Designing a minibinder against a Halosolutus universal stress protein

This site poses a mixed chemical problem. It offers the edge of a β-strand, whose backbone can take hydrogen bonds, between a largely hydrophobic patch and a helix bearing acidic side chains. A binder has to cover the greasy parts without stranding polar groups away from water. The target is a universal stress protein from Halosolutus, possibly just one domain of it, and the binder has 79 residues.

Target sequence: MDTILVPVPGHDKWSKETAEVLADIETDPEVFLLYTFTDEDVSTTSDNLGQSPESVDLDELASRKSAVRMASRALETAGIETNVVGASGDEDRGDAILSTIDDVDADRAYIFSRKRSPVGKAVFGSAIQDVLFESPVPIVVVPLAAV

Starting binder: SEEAEELAAKGIQQLIPAISDRVEEVDKNGEPIEPSYDVYIYLRSEETGNKYLARVKFSDLVEAARNGESTPPDELRPL

At the outset, the binder's first strand pairs with target I139 and V141. Its two helices lie against target F124, L132 and F133, while binder Y42 and K51 face target D24. Every structure here, and every verdict on whether binding rises, falls or holds, comes from computation rather than measurement. Each variant is built on the running best and compared with it.

1. In the L15F/P17D variant, the binder's predicted hold on the target is stronger. Both positions are in the first helix. L15 touches only target F124, whereas the larger F15 also reaches target L132 and V141. D17 only grazes target K121, which the proline rested against, but it restores a backbone NH that may suit the helix. Elsewhere, binder I19 meets target F124, and binder K51 gains a salt bridge to target E20. This comparison cannot divide the credit between the replacements. Both are carried forward as the running best.

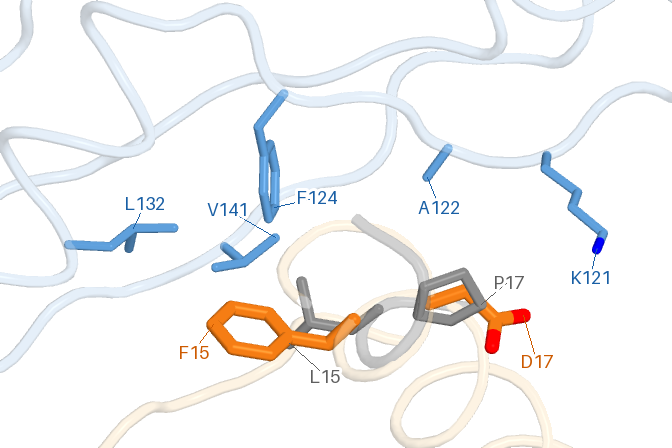
L15F/P17D near target K121, F124, L132 and V141, with old side chains in gray, new ones in orange and target residues in blue. Here and below, any dashes link polar atoms that lie close in one sampled model; only those that persist from model to model count as bonds in the text.

2. By the model's reckoning, the V26K variant is as good a binder as the running best. Neither valine nor lysine at this first-helix position keeps up any contact with the target, so the new charge seems to have nothing to act on. V26 stays.

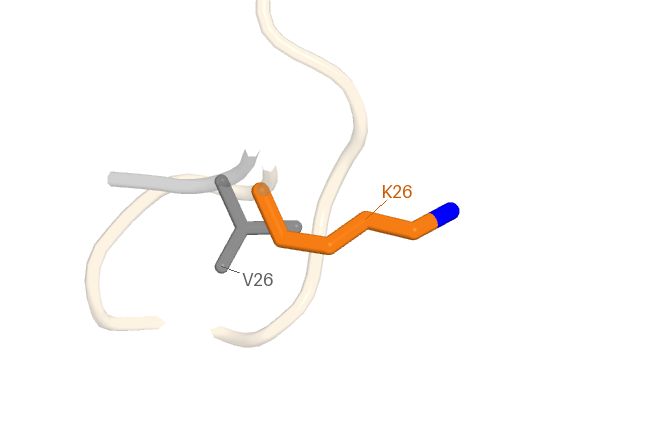
V26K, with no target residue near enough to draw.

3. As a result of F15Y/F58Y, predicted affinity toward the target is lost. Y15 still touches target F124, L132 and V141, and Y58, in the second helix, still touches target L132 and F133. Binder I19, however, loses target F124. Each replacement brings a hydroxyl into hydrophobic surroundings with no new hydrogen bond to the target, which plausibly costs more than it returns. Either or both could be responsible, and neither is kept.

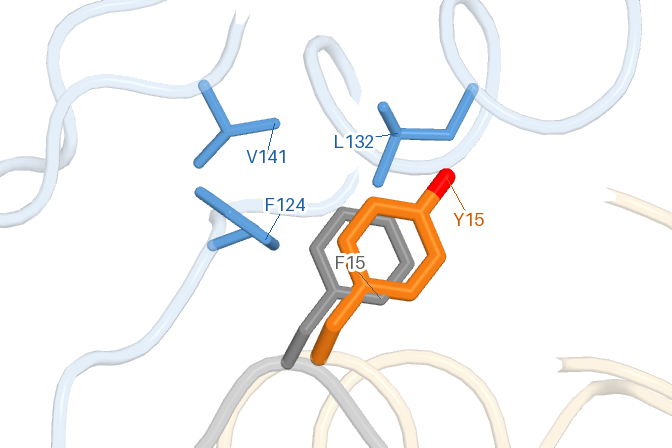
F15Y beside target F124, L132 and V141.

4. What F15L produces, where the target is concerned, is essentially unaltered binding in the model. The leucine touches only target V141, and binder I19 loses target F124, although binder V39 picks up target L132. This variant is simply the starting binder with P17D, so the aromatic ring appears dispensable and the earlier gain may owe more to position 17. The running best retains F15.

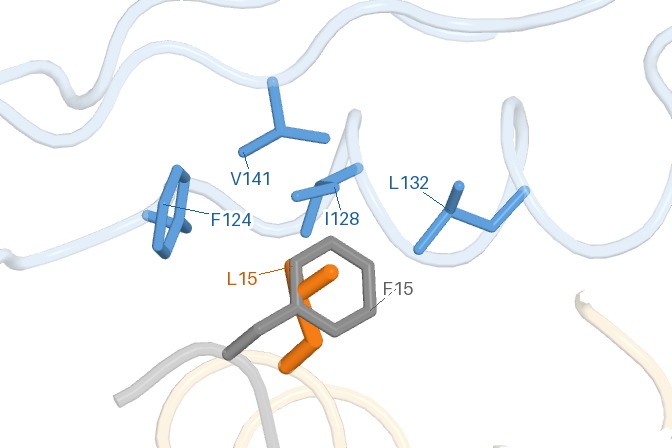
F15L among target F124, I128, L132 and V141.

5. With Y42F installed, the design is expected to prove an equivalent binder. This first-strand residue loses its contact and hydrogen bond with target D24, but keeps target V21, I25 and V142, along with its backbone bond to target V141. The hydroxyl therefore seems to add little, perhaps because water serves an exposed aspartate about as well. Y42 remains.

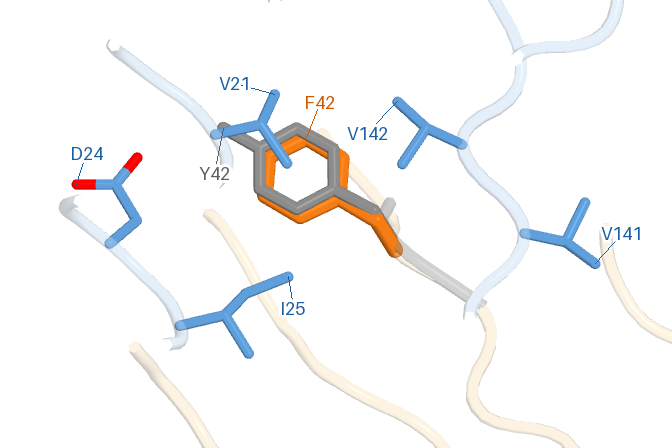
Y42F with target V21, D24, I25, V141 and V142.

6. In the R22V/L79Y variant, the binder's modelled grip on the target is weaker. V22, in the first helix, still touches target Q129 and F133 but cannot form the arginine's salt bridge to target D130. At the binder's C-terminus, Y79 adds target I25 to the leucine's contact with target D24. Binder A18 also loses its backbone hydrogen bond to target Q129, and binder I19 loses target F133. The missing salt bridge is a reasonable suspect, though it is not tested alone. The pair is dropped.

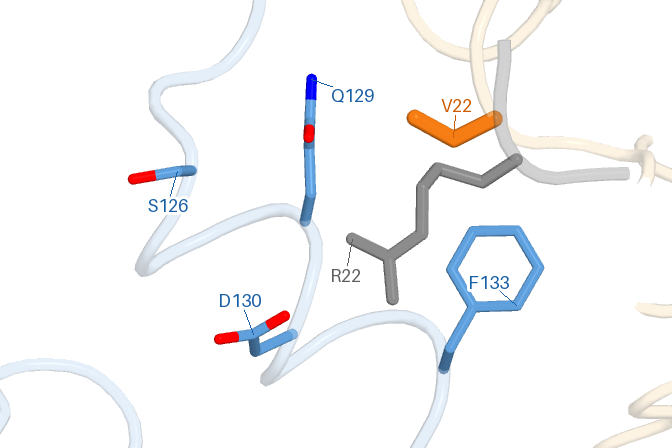
R22V facing target S126, Q129, D130 and F133.

7. By the model's reckoning, the R44Y variant is on a par with the running best. R44, in the first strand, only brushes target E20, and tyrosine finds no lasting partner. Binder A18's bond to target Q129 disappears, as do binder Y42's close contacts with target D24 and V142, so these look individually expendable. R44 stays.

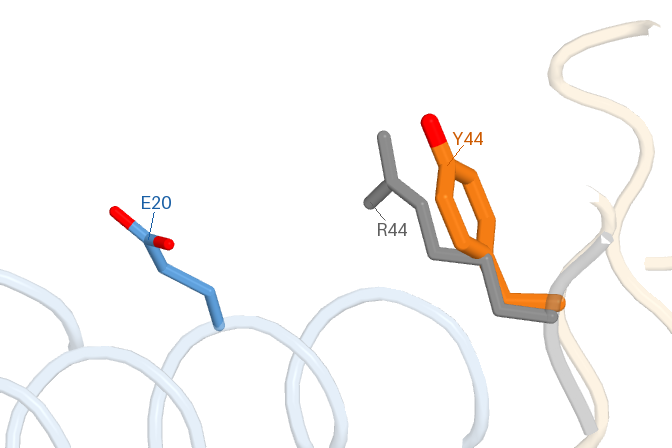
R44Y near target E20.

8. As a result of R44H, computed affinity is neither gained nor lost. The shorter, mostly neutral histidine gives up the arginine's slight contact with target E20. That fits the tyrosine result: a loose pairing of charges at the rim is probably worth little. The running best is unchanged.

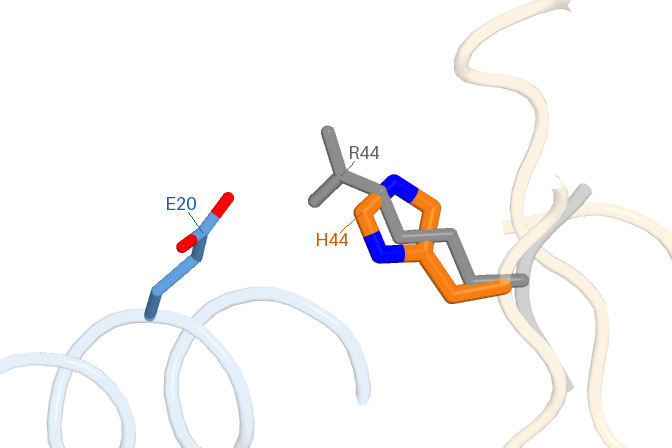
R44H near target E20.

9. What I19F/V39W produces is much weaker predicted binding. F19, in the first helix, adds target Q129 and L132 to the isoleucine's contacts with target F124 and F133. V39, in the first strand, only skims target I139 and V141, while W39 lies against target L132 and F133 and hydrogen-bonds to the L132 backbone. Meanwhile, binder F15 loses target L132, binder I33 loses target F133, and binder A18 loses its bond to target Q129. Two enlarged side chains converging on one patch may be crowding out their neighbours, so extra contact need not mean a better fit. Neither is kept.

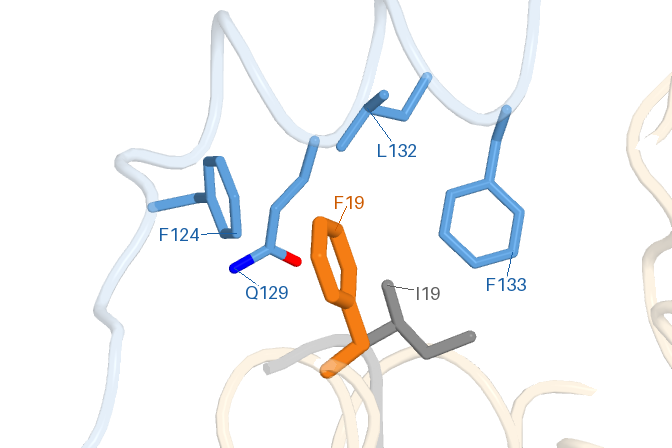
I19F against target F124, Q129, L132 and F133.

10. With L79Q installed, the design should prove a comparable binder, according to the model. The terminal leucine rests on target D24, whereas glutamine hydrogen-bonds to that residue's backbone and touches target I25. Binder K51 loses its salt bridge to target E20, and binder Y42 loosens from target D24 and V142. These changes may cancel, or a chain end may simply matter little. L79 remains.

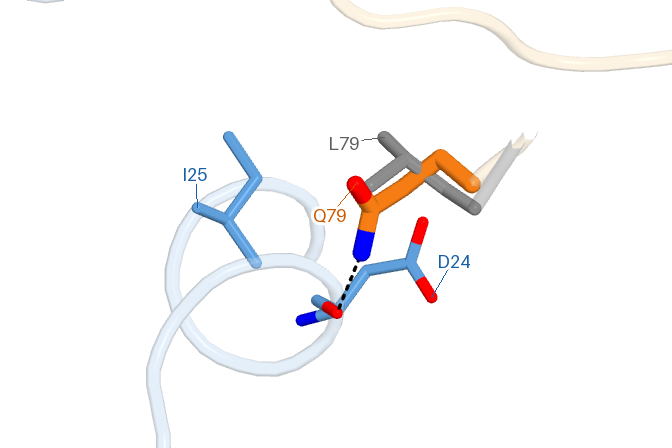
L79Q beside target D24 and I25.

11. In the V39N/Y40F variant, the binder's predicted hold is far weaker. Both replacements fall in the pairing strand, and the binder shifts on the target. N39 trades the valine's faint hydrophobic contacts for a hydrogen bond to the backbone of target S135. F40 keeps the backbone bond to target I139 but loses the one to V141, along with the tyrosine's contacts with target P138 and V140. Binder Y37 also loses its bond to target L132. Asparagine favours strands less than valine does and may unsettle the pairing, but its effect cannot be separated from that of Y40F. Both are discarded.

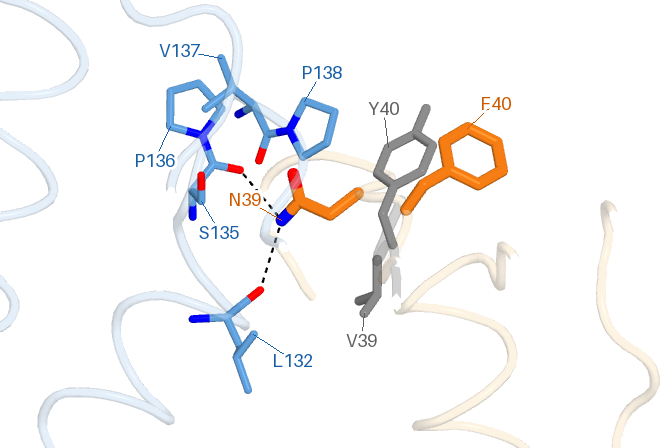
V39N/Y40F, with the old binder laid onto the new pose, near target L132, S135, P136, V137 and P138.

12. By the model's reckoning, the D17Q variant binds as well as the running best. Aspartate and glutamine both make only glancing contact with target K121. The negative charge thus seems unnecessary, and any benefit from P17D more likely comes from removing proline from the helix. D17 stays.

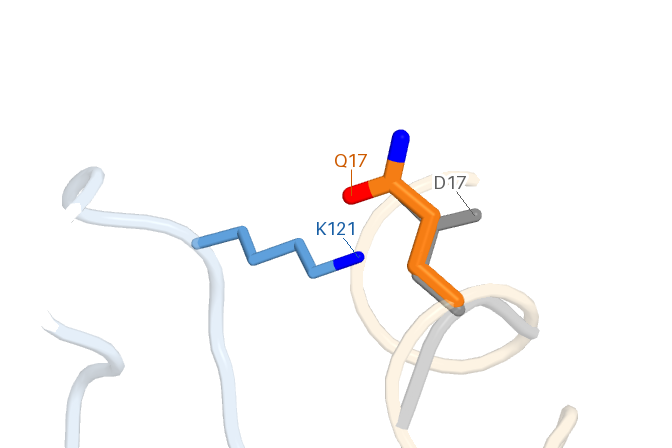
D17Q next to target K121.

13. As a result of D38F/Y42R, a great deal of predicted affinity is lost. F38 lacks the aspartate's backbone bond to target I139, at the start of the strand pairing, and only grazes target P138 and I139. R42 keeps target V21 and the backbone bond to target V141 but gives up target D24, I25 and V142, forming no salt bridge despite the nearby acids. A new salt bridge from binder R22 to target E134 does not rescue it. Since Y42F is tolerated, losing the ring may matter more than losing the hydroxyl, though the frayed pairing could equally be responsible. Neither replacement is kept.

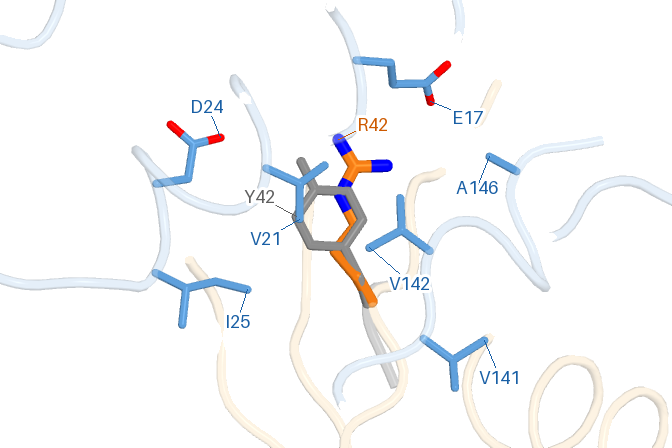
Y42R among target E17, V21, D24, I25, V141, V142 and A146.

14. What R44K produces is unaltered binding in the prediction. Lysine keeps the positive charge and the same marginal contact with target E20. Binder D17 and S20 gain hydrogen bonds to target K121, without evident benefit. Position 44 appears permissive, and the arginine remains.

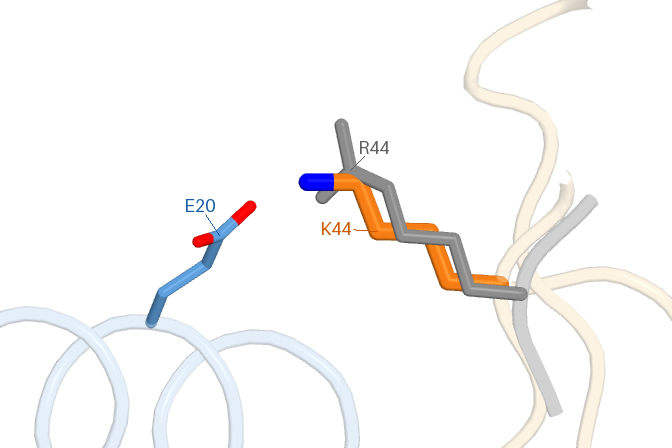
R44K near target E20.

15. With E46V installed, the design is predicted to be an equivalent binder. E46 sits in the loop after the first strand and just reaches target A146, while valine makes no persistent contact. So peripheral a touch probably contributes little, and E46 stays.

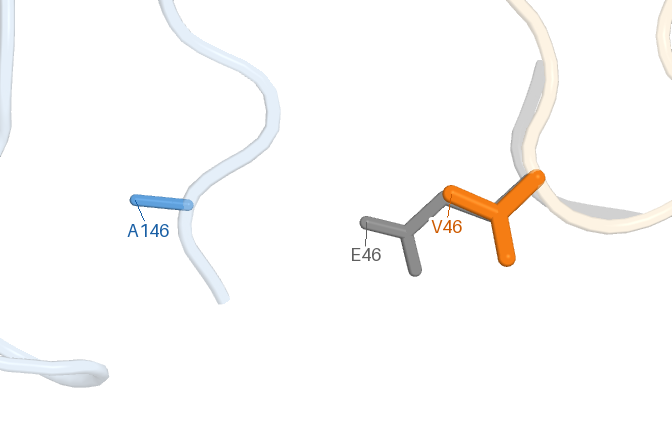
E46V near target A146.

16. In the D38K/F58N variant, the binder's computed hold on the target is much weaker. K38 reverses the charge but preserves the backbone bond to target I139. N58 still touches target L132 and hydrogen-bonds to its backbone, yet loses target F133. Binder Y37 loses both its hydrogen bond and its packing with target L132, and binder I19 loses target F124. Putting a small amide in place of a ring on this greasy patch is the likelier cause, though the charge reversal may contribute. The pair is dropped.

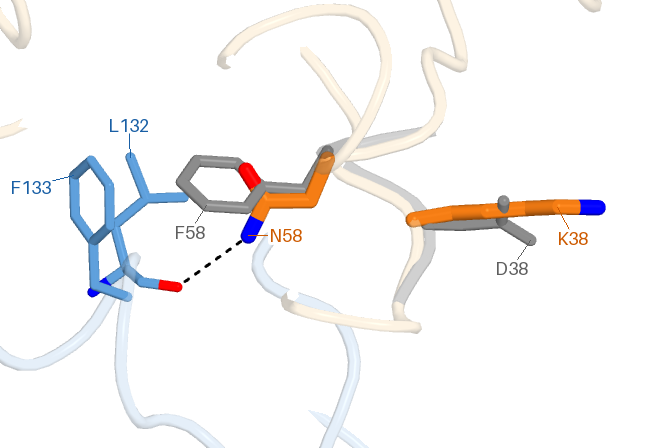
D38K/F58N with target L132 and F133.

17. By the model's reckoning, the K51M variant matches the running best. K51, in the second strand, forms salt bridges to target E20 and D24, and methionine retains only a nonpolar contact with D24. Exposed salt bridges often gain little over solvation by water, which may explain the tie. K51 remains.

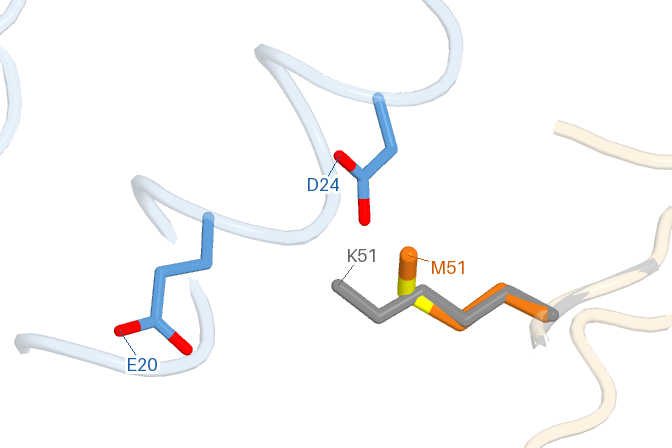
K51M facing target E20 and D24.

18. As a result of D21E, predicted affinity toward the target is gained. Neither acid at this first-helix position has a lasting target contact, and the only addition is binder V23 meeting target F133. The contacts hardly explain the result. Glutamate favours helices more than aspartate does, so it may steady the helix that presents binder I19, R22 and V23. D21E joins the running best.

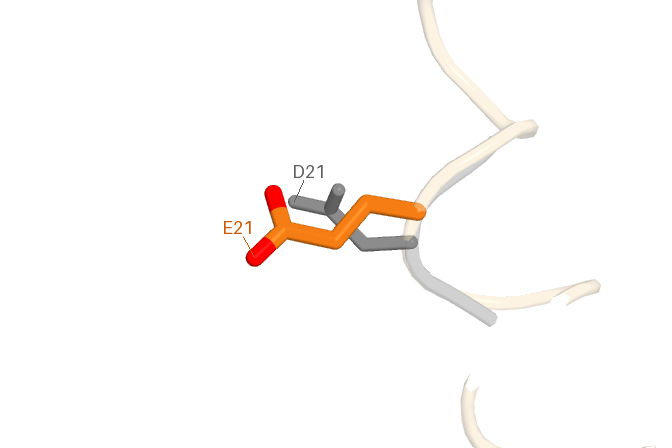
D21E, with no target residue within drawing range.

19. What F15Y/R22Y produces is weaker modelled binding. Y15 keeps the phenylalanine's contacts with target F124, L132 and V141. Y22 stays against target Q129 and F133 but forfeits the salt bridge to target D130. Binder V62 gains target F133, while binder V23 loses it and binder I19 loses target F124. This echoes the earlier setbacks involving F15Y and the removal of R22, but neither is ever isolated. Both are discarded.

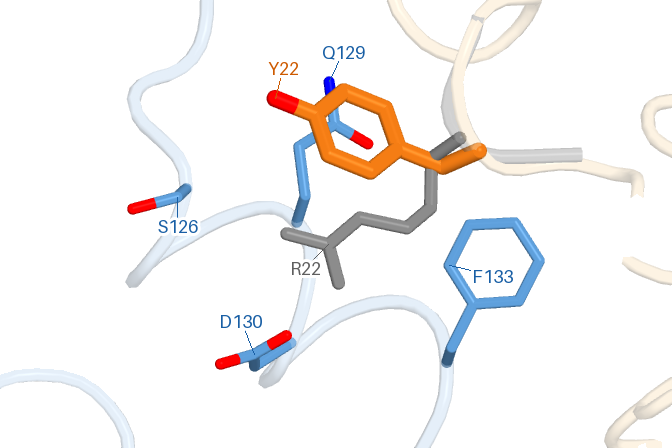
R22Y facing target S126, Q129, D130 and F133.

The best design overall carries L15F/P17D/D21E. It is predicted to bind far better than the starting binder, with a confidently modelled interface.

Final binder: SEEAEELAAKGIQQFIDAISERVEEVDKNGEPIEPSYDVYIYLRSEETGNKYLARVKFSDLVEAARNGESTPPDELRPL

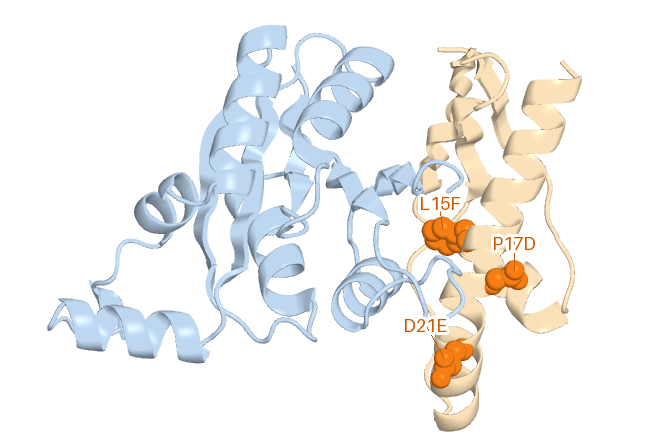
The whole final complex, with the target in pale blue, the binder in pale orange and side chains that differ from the start as orange spheres.

For this target, the predictions favour an intact strand pairing, from binder D38, Y40 and Y42 to target I139 and V141, flanked by well-fitted hydrophobic side chains. Around target F124, L132 and F133, they favour phenylalanine or leucine at binder position 15, isoleucine at 19 and phenylalanine at 58, with Y37 reaching the L132 backbone and valine retained at 39. Position 42 does well with either tyrosine or phenylalanine over target V21 and I25. R22, paired with target D130, looks worth keeping, and the first helix seems to benefit from having no proline at 17 and from glutamate at 21.

Binder positions 26, 44, 46, 51 and 79 tolerate the single replacements tried, without predicted gain. What the predictions disfavour is adding polar groups to the hydrophobic patch, overfilling it with large rings, or disturbing the paired strand. Those cautions all rest on double replacements, so they apply more firmly to the regions than to any one residue.